Q: The target is the daunorubicin/doxorubicin resistance ATP-binding protein DrrA.

Target sequence: MSRPAVLVQHLVKQFGTTTAVADATWSANPGAITTVLGPNGSGKTTTMECLEGLQAPTSGTVRVLGADPLTVNPEHRARVGVMLQDGGLPNTVTSGRLLRHLAHLYRNPIPPSELADRLDLTSFEKTTVRRLSGGQRRRLALAAAIIGRPHVLFLDEPAAGLDPHARLDVWDLVTELRNAGVCVIITTHSFEEAERLADHVVVMNEGTVVADGTVQHIAGNDTLENAFFNLTPRQRRSFTSQQWINDPTTMEDSA

Starting minibinder: MLKISNSIYKQLVFMAAMGGPPEEILEMFKDEIDPELIKIIKEELKKAKNIAEQVQIFEKYKE

A model of the two together, with the target as the first chain:
């Protein structure tokens, strides 16, 4: 029986009086894409931060490649790649300098020139990160996440805001890595992304896992989108105004 | 009080997540962080046991 590459067991994370994750249990396997869906505030980002070693759980356990992310050494850290949601790339370095710097953190990195070719980075090698377009920045962030040849890859909304061709390029790369045996974890709000990529879907709501399975298991004969909204009921809001538009018949009489 | 912008905080978190040595991470930002704050953060980072503690130190000085 193969061991999961990512294991989350009864995870709780609290920030002061706010409970961001109330109880989360799920796992992810090598060679599979697991998408984590949930509305904002569902605990999905906090759960990822615990797995990435950026936050300590309040209770419960997380394991990545069999180790606690809080106690890992550089060899273990080198097997994990991370793409954070809102960039965080150093703004004043050039794209080329960033990749060369990151390469030195690993014993056997993807050569920066090979990576630049694969992700179409060469045209802006000498451009500082702050001057990149959103799509260029996204490709660079993905390069930074994979340069170490990770066995586990955490991607926070990797295709968000991309034009359709750039989005497909990201999805092709993710699929290539999954097929090579990488355990890929994606947080996303895109049902299309999940339906296209996911071998496994975890739906979070209000700090707990409310569904865990294949797209087919969760959606059945419905769309993943409809299943998602049934699992994560929203507060309906409406104006209390009586009318947006004057009654056309009344309008003619008053004129 | 000495602070780092939210943008610098996110960049420090990125570099920490990549596993870079804390001293090298701060050196990359020497022109963007007050030199006195760099000294303070460097001393605190010597006692951080893991990346989560490093992130907590950066967050302490976030705007």
């Amino acid at each position: 029986m193969s061991r999961p590459a990512v294991l989350v067991q009864h995870l709780v994370k609290q920030f002061g009086t706010t409970t961001a994750v109330a109880d989360a249990t799920w796992s992810a396997n090598p060679g599979a894409i697991t998408t984590v869906l949930g509305p904002n505030g569902s605990g999905k980002t906090t759960t990822m931060e615990c797995l990435e070693g950026l936050q300590a759980p309040t209770s419960g356990t997380v394991r990545v490649l069999g180790a606690d992310p809080l106690t890992v050494n550089p060899e273990h850290r080198a097997r994990v790649g991370v793409m954070l949601q809102d960039g965080g790339l150093p703004n004043t370095v050039t794209s080329g300098r960033l990749l060369r710097h990151l390469a030195h953190l690993y014993r056997n990195p993807i050569p920066p020139s090979e990576l630049a070719d694969r992700l179409d980075l060469t045209s802006f090698e000498k451009t500082t990160v702050r001057r990149l377009s959103g799509g260029q920045r996204r490709r660079l962030a993905l390069a930074a996440a994979i340069i170490g040849r990770p066995h586990v890859l955490f991607l926070d909304e990797p295709a968000a805001g991309l034009d359709p061709h750039a989005r497909l390029d990201v999805w092709d790369l993710v699929t290539e890595l999954r097929n090579a045996g990488v355990c890929v974890i994606i947080t996303t709000h895109s049902f299309e992304e999940a339906e296209r990529l996911a071998d496994h879907v975890v739906v979070m709501n209000e700090g707990t896992v409310v569904a865990d399975g294949t797209v087919q298991h969760i959606a059945g004969n419905d769309t993943l989108e409809n299943a998602f909204f049934n699992l994560t009921p929203r507060q309906r809001r409406s104006f209390t105004s009586q009318q947006w538009i004057n009654d056309p018949t009344t309008m003619e009489d008053s004129a | 009080m000495l602070k780092i912008s939210n943008s610098i905080y996110k960049q420090l978190v990125f570099m920490a997540a990549m596993g870079g040595p804390p001293e090298e991470i701060l050196e990359m930002f020497k022109d963007e962080i007050d030199p006195e704050l760099i000294k303070i953060i460097k001393e605190e980072l010597k006692k951080a046991k893991n990346i989560a503690e490093q992130v907590q130190i950066f967050e302490k000085y976030k705007e």

All structures and changes in binding here are predictions, not measurements.

What happens with tryptophan in place of the binder's Phe14 and aspartate in place of Ala52?

A: Predicted affinity is far lower. In the starting binder, Phe14 on helix 1 nestles against target Gly88, Leu89, Pro90 and Ala144. Ala52 on helix 4 touches target Leu54 and Gln55 and shares a backbone hydrogen bond with Gly53. The mutant cannot be placed reliably. A larger ring or a new charge may fit poorly, but neither can be blamed alone. The start remains the running best.

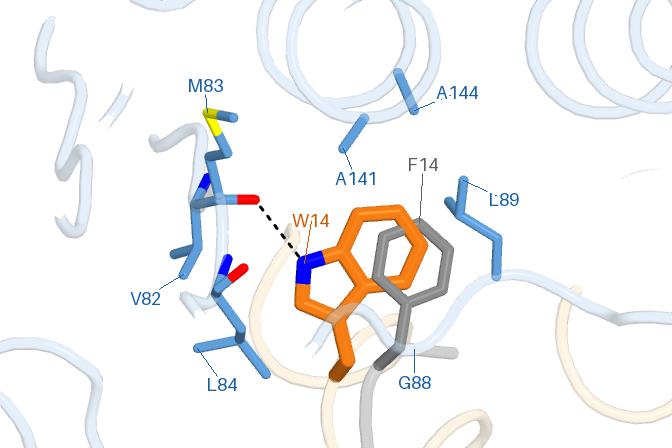
Tryptophan in place of Phe14 near target Leu84, Gly88, Leu89 and Ala144, with the old side chain gray, the new one orange and target residues blue. Dashes in these pictures mark polar contacts in a single prediction; the text counts only contacts that most of the models share.

Q: What about threonine in place of Ser7, on helix 1?

A: It is expected to reduce affinity, so serine stays. Either residue only grazes target Asn91, but binder Gln11 loses its packing and hydrogen bond there. The added methyl may disturb that neighbor, at a cost that new contacts with target Leu84 and Arg77 do not repay.

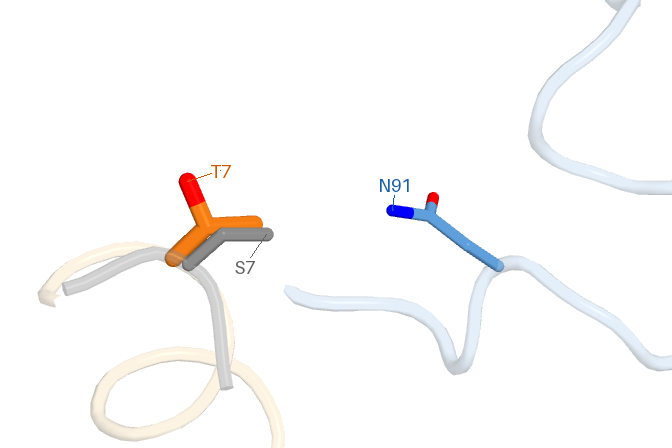
Threonine in place of Ser7, beside target Asn91.

Q: And aspartate in place of Glu24, with glutamine in place of Glu32?

A: That is a predicted gain, and both enter the running best. Position 24, on helix 2, has no stable target contact before or after. In a binder loop, Glu32 rests against target Thr92, whereas glutamine only brushes it. Removing a charge might help, but the contacts do not explain the gain.

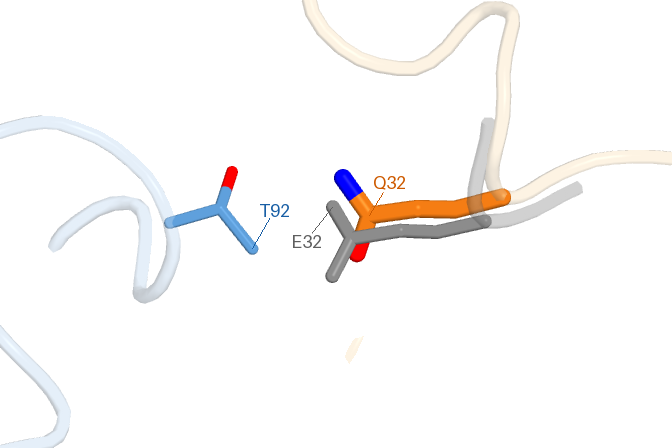
Glutamine in place of Glu32, beside target Thr92.

Q: How does glutamate in place of Gln11 fare?

A: Predicted affinity is higher, and the substitution is kept. This helix 1 residue still lies against target Pro90 and Asn91 and bonds to the Asn91 backbone, and it adds another hydrogen bond to Asn91. A carboxylate of much the same shape may be the better acceptor here. Elsewhere, binder Met28 gains contact with target Val93 and Leu98, and binder Gln32 hydrogen-bonds to target Thr92.

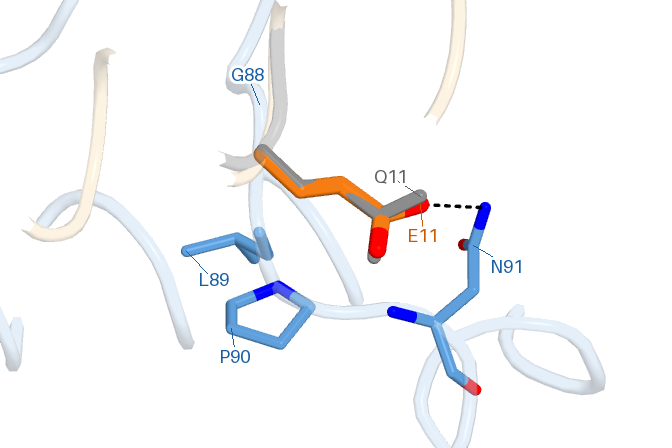
Glutamate in place of Gln11, with target Gly88, Leu89, Pro90 and Asn91.

Q: What does isoleucine in place of Gly19 do?

A: It brings a large predicted loss and is dropped. The loop glycine makes only glancing contact with target Arg77 and Leu105, and the mutant has no dependable bound model. A branched side chain may lack room, or the loop may need glycine's backbone freedom.

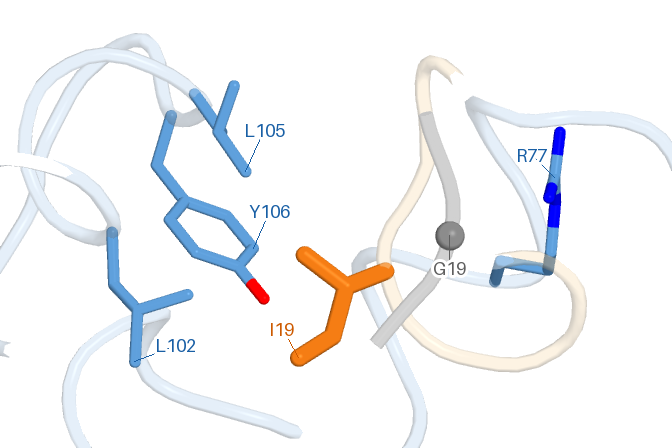
Isoleucine in place of Gly19, with target Arg77, Leu102, Leu105 and Tyr106.

Q: Suppose the binder has aspartate in place of Gln32 and glutamine in place of Asn50?

A: The pair is expected to reduce affinity sharply, so neither is kept. Both sit in loops, where Gln32 hydrogen-bonds to target Thr92 and Asn50 to the backbone of target Leu70. The mutant docks differently: Asp32 meets target Pro90 and bonds to Asn91, while Gln50 finds no lasting partner. Side-chain length may matter for these polar links, though the two effects cannot be separated.

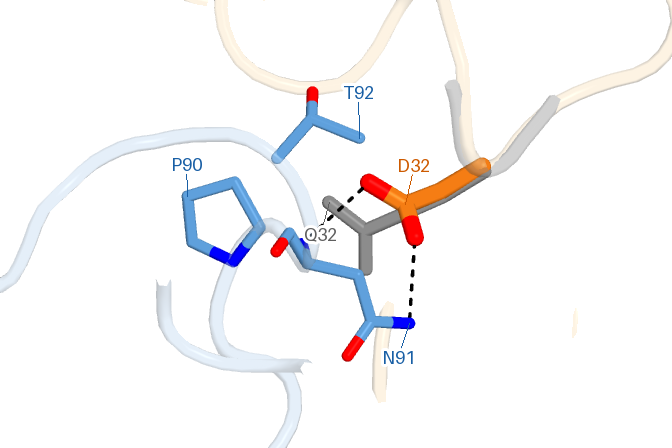
Aspartate in place of Gln32 near target Pro90, Asn91 and Thr92, with the old binder laid onto the new pose.

Q: What about arginine in place of Lys49?

A: Predicted affinity is essentially unchanged, and the running best stands. The loop lysine just skims target Leu70, and arginine makes no consistent contact, which suggests a peripheral position. Binder Val13 and Met28 lose touch with target Leu54 and Leu98, respectively, at no evident cost.

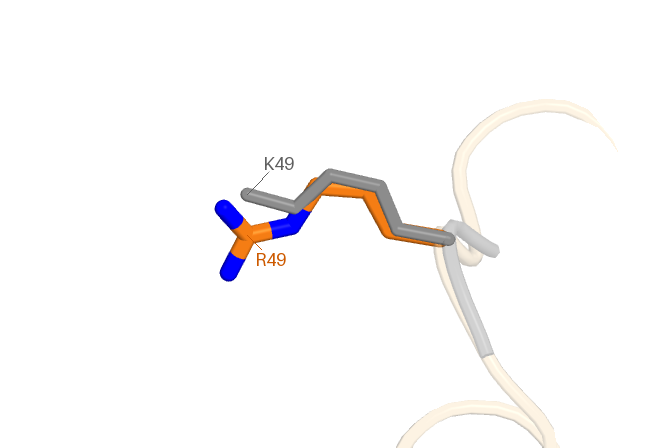
Arginine in place of Lys49, with no target residue close enough to draw.

Q: And glutamine in place of Met18, together with phenylalanine in place of Met28?

A: This mutant is expected to enhance affinity and becomes the running best. On helix 1, Gln18 touches target Leu102 as methionine does. In the loop, Phe28 retains contact with target Pro90, Val93 and His101 and exchanges Leu98 for Arg97, while binder Glu27 now reaches His101 too. A broad, rigid ring plausibly covers this patch better than a flexible chain, but the credit belongs to the pair.

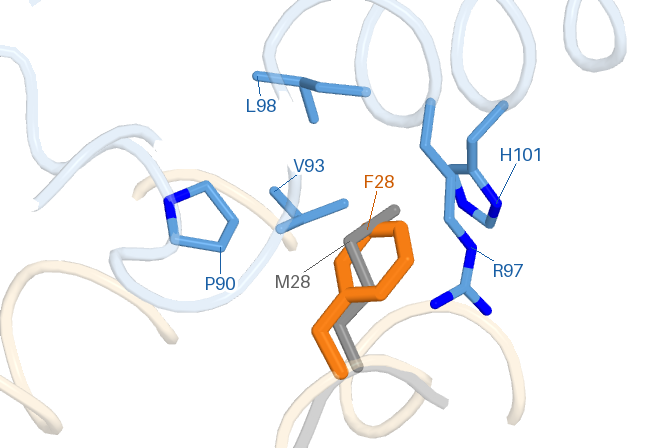
Phenylalanine in place of Met28, among target Pro90, Val93, Arg97, Leu98 and His101.

Q: What comes of tyrosine in place of Phe28 and aspartate in place of Glu59?

A: Predicted affinity stays about level, so neither is adopted. Tyr28 preserves the ring's contacts and adds hydrogen bonds to target His101 and, through its own backbone, Thr92. Position 59 on helix 4 stays out of the interface. Binder Val13 and Ile51 lose packing against target Leu54 and Arg77, respectively, which may offset the new bonds.

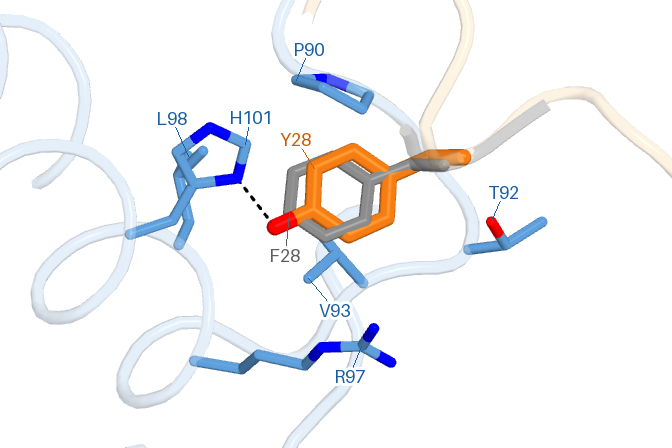
Tyrosine in place of Phe28, with target Pro90, Thr92, Val93, Arg97 and His101.

Q: How about methionine in place of Lys10?

A: There is no appreciable predicted change, and lysine stays. Lys10 on helix 1 forms a salt bridge with target Asp86, whereas methionine scarcely reaches target Gly88. The bridge seems to contribute little overall, as is common when water competes for both charges.

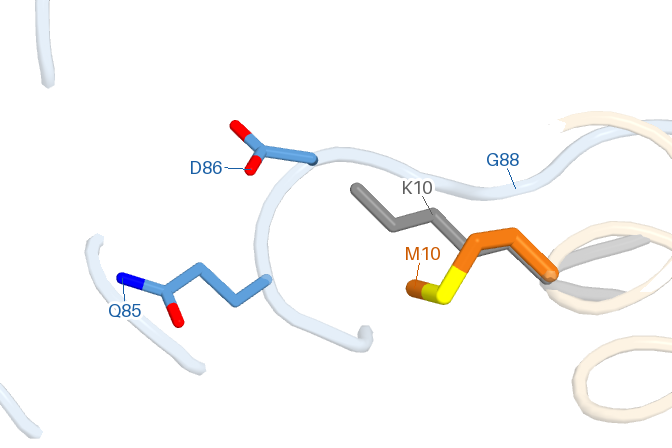
Methionine in place of Lys10, near target Gln85, Asp86 and Gly88.

Q: What happens with tyrosine in place of Phe14 and aspartate in place of Ile51?

A: Predicted affinity is lower, leaving the running best as it is. Tyr14 still lies along target Gly88 to Pro90 and gains Leu84, but loses Leu98 and Ala144. On helix 4, Ile51 leans on target Gly53, Leu54 and Arg77, and aspartate trades that packing for a salt bridge with Arg77. A hydroxyl in a greasy pocket, the loss of isoleucine's nonpolar surface, or both could be responsible.

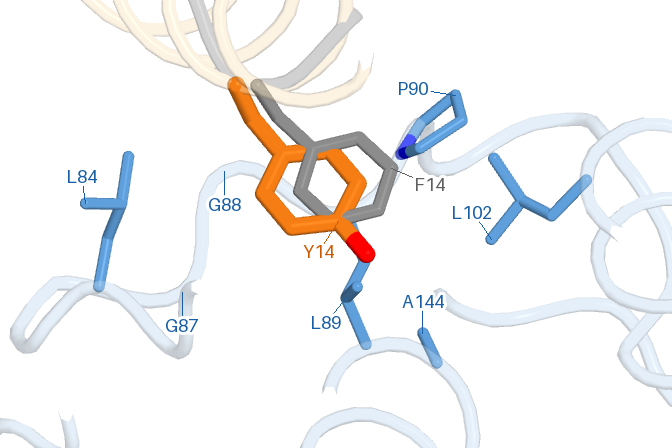
Tyrosine in place of Phe14, with target Leu84, Gly88, Leu89, Pro90 and Ala144.

Q: And leucine in place of Phe14, with glycine in place of Ala52?

A: The predicted loss is large, and both are discarded. The binder shifts, with Leu14 meeting target Val82 and Leu84 instead of the ring's partners. Gly52 loses alanine's hold on target Gly53 and Gln55. The salt bridge to target Asp86 and the bond to the Asn91 backbone also disappear. Leucine may underfill the pocket, and glycine may loosen helix 4.

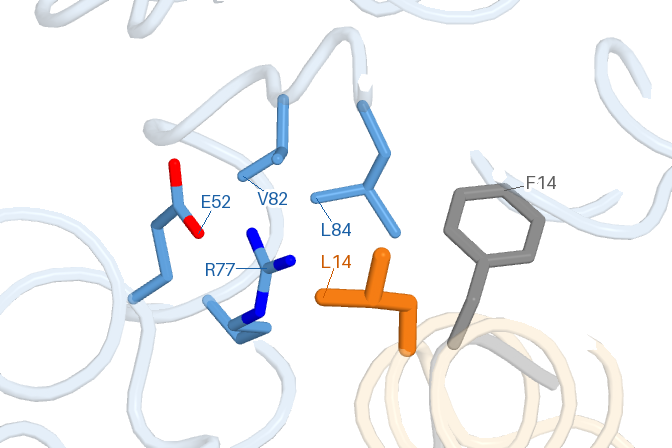
Leucine in place of Phe14 near target Val82 and Leu84, with the old binder laid onto the new pose.

Q: What does methionine in place of Glu11 do?

A: It is expected to reduce affinity greatly, so glutamate stays. Methionine contacts target Leu84 and Gly88 instead of Pro90 and Asn91, and the hydrogen bonds to Asn91 vanish. As the only substitution, it is good evidence that this position favors a polar acceptor.

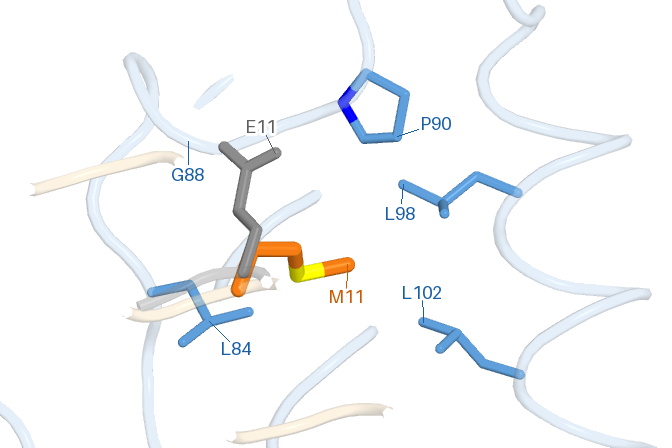
Methionine in place of Glu11 near target Leu84, Gly88 and Pro90, with the old binder laid onto the new pose.

Q: What about glutamate in place of Phe28 and lysine in place of Gln32?

A: Predicted affinity is much lower, and neither carries forward. Glu28 gives up all the ring's contacts, and Lys32 touches target Thr92 without the hydrogen bond. On helix 2, binder Asp24 loses contact with target His101, and binder Glu27 its salt bridge with target Arg97. The ring may help hold this whole stretch against the target, though lysine could share the blame.

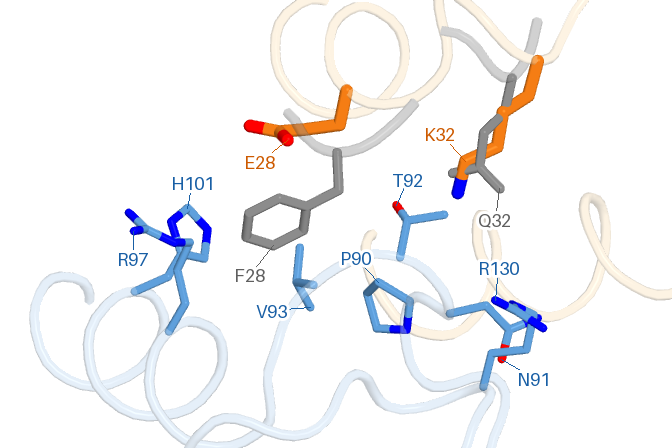
Glutamate in place of Phe28 and lysine in place of Gln32, with target Pro90, Thr92, Val93, Arg97 and His101.

Q: And methionine in place of Glu11 combined with glutamate in place of Phe28?

A: That is a predicted loss, so the running best holds. Met11 sits against target Leu89 and Pro90 without bonding to Asn91. Glu28 hydrogen-bonds to target Thr92 but lacks the ring's packing, and binder Glu27 again loses its salt bridge. The loss is milder than with Met11 alone, which the contacts do not clearly explain.

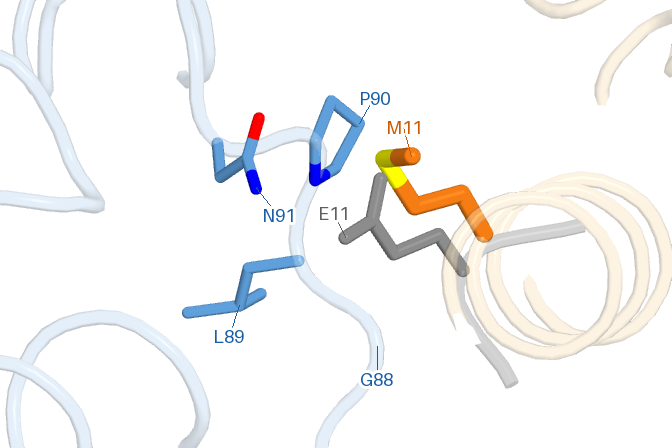
Methionine in place of Glu11, with target Gly88, Leu89, Pro90 and Asn91.

Q: Which design is best overall?

A: The one carrying Glu11, Gln18, Asp24, Phe28 and Gln32. Its predicted affinity is far higher than the start's, and its interface is modelled with confidence.

Final sequence: MLKISNSIYKELVFMAAQGGPPEDILEFFKDQIDPELIKIIKEELKKAKNIAEQVQIFEKYKE

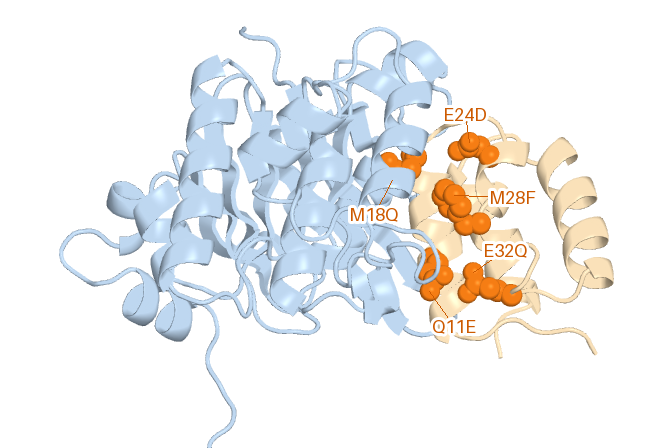
The whole final complex, with the target pale blue, the binder pale orange and side chains that differ from the start as orange spheres.

Q: What does this target want from a binder?

A: The predictions favor aromatic packing and hydrogen bonding around the target loop from Gly88 to Val93. Binder Phe14 fills the nonpolar site between that loop and target Leu98 and Ala144. A ring at binder position 28, phenylalanine or apparently tyrosine, covers target Pro90, Val93, Arg97 and His101. At position 11, facing target Asn91, glutamate is favored over glutamine and strongly over methionine.

Around this core, the favored design links binder Gln32 to target Thr92, binder Glu27 to target Arg97 and binder Asn50 to target Leu70. The binder's nonpolar Ile51 and small Ala52 lie against target Gly53 to Gln55. Its Lys10 and Lys49 appear more tolerant.

The predictions argue against isoleucine at 19, threonine at 7 and a nonpolar side chain at 11. They also disfavor replacing Phe14, Ile51 or Ala52, or putting glutamate at 28, although that evidence comes only from paired substitutions. An added hydrogen bond or salt bridge brings no assured gain in predicted affinity when packing is lost alongside it.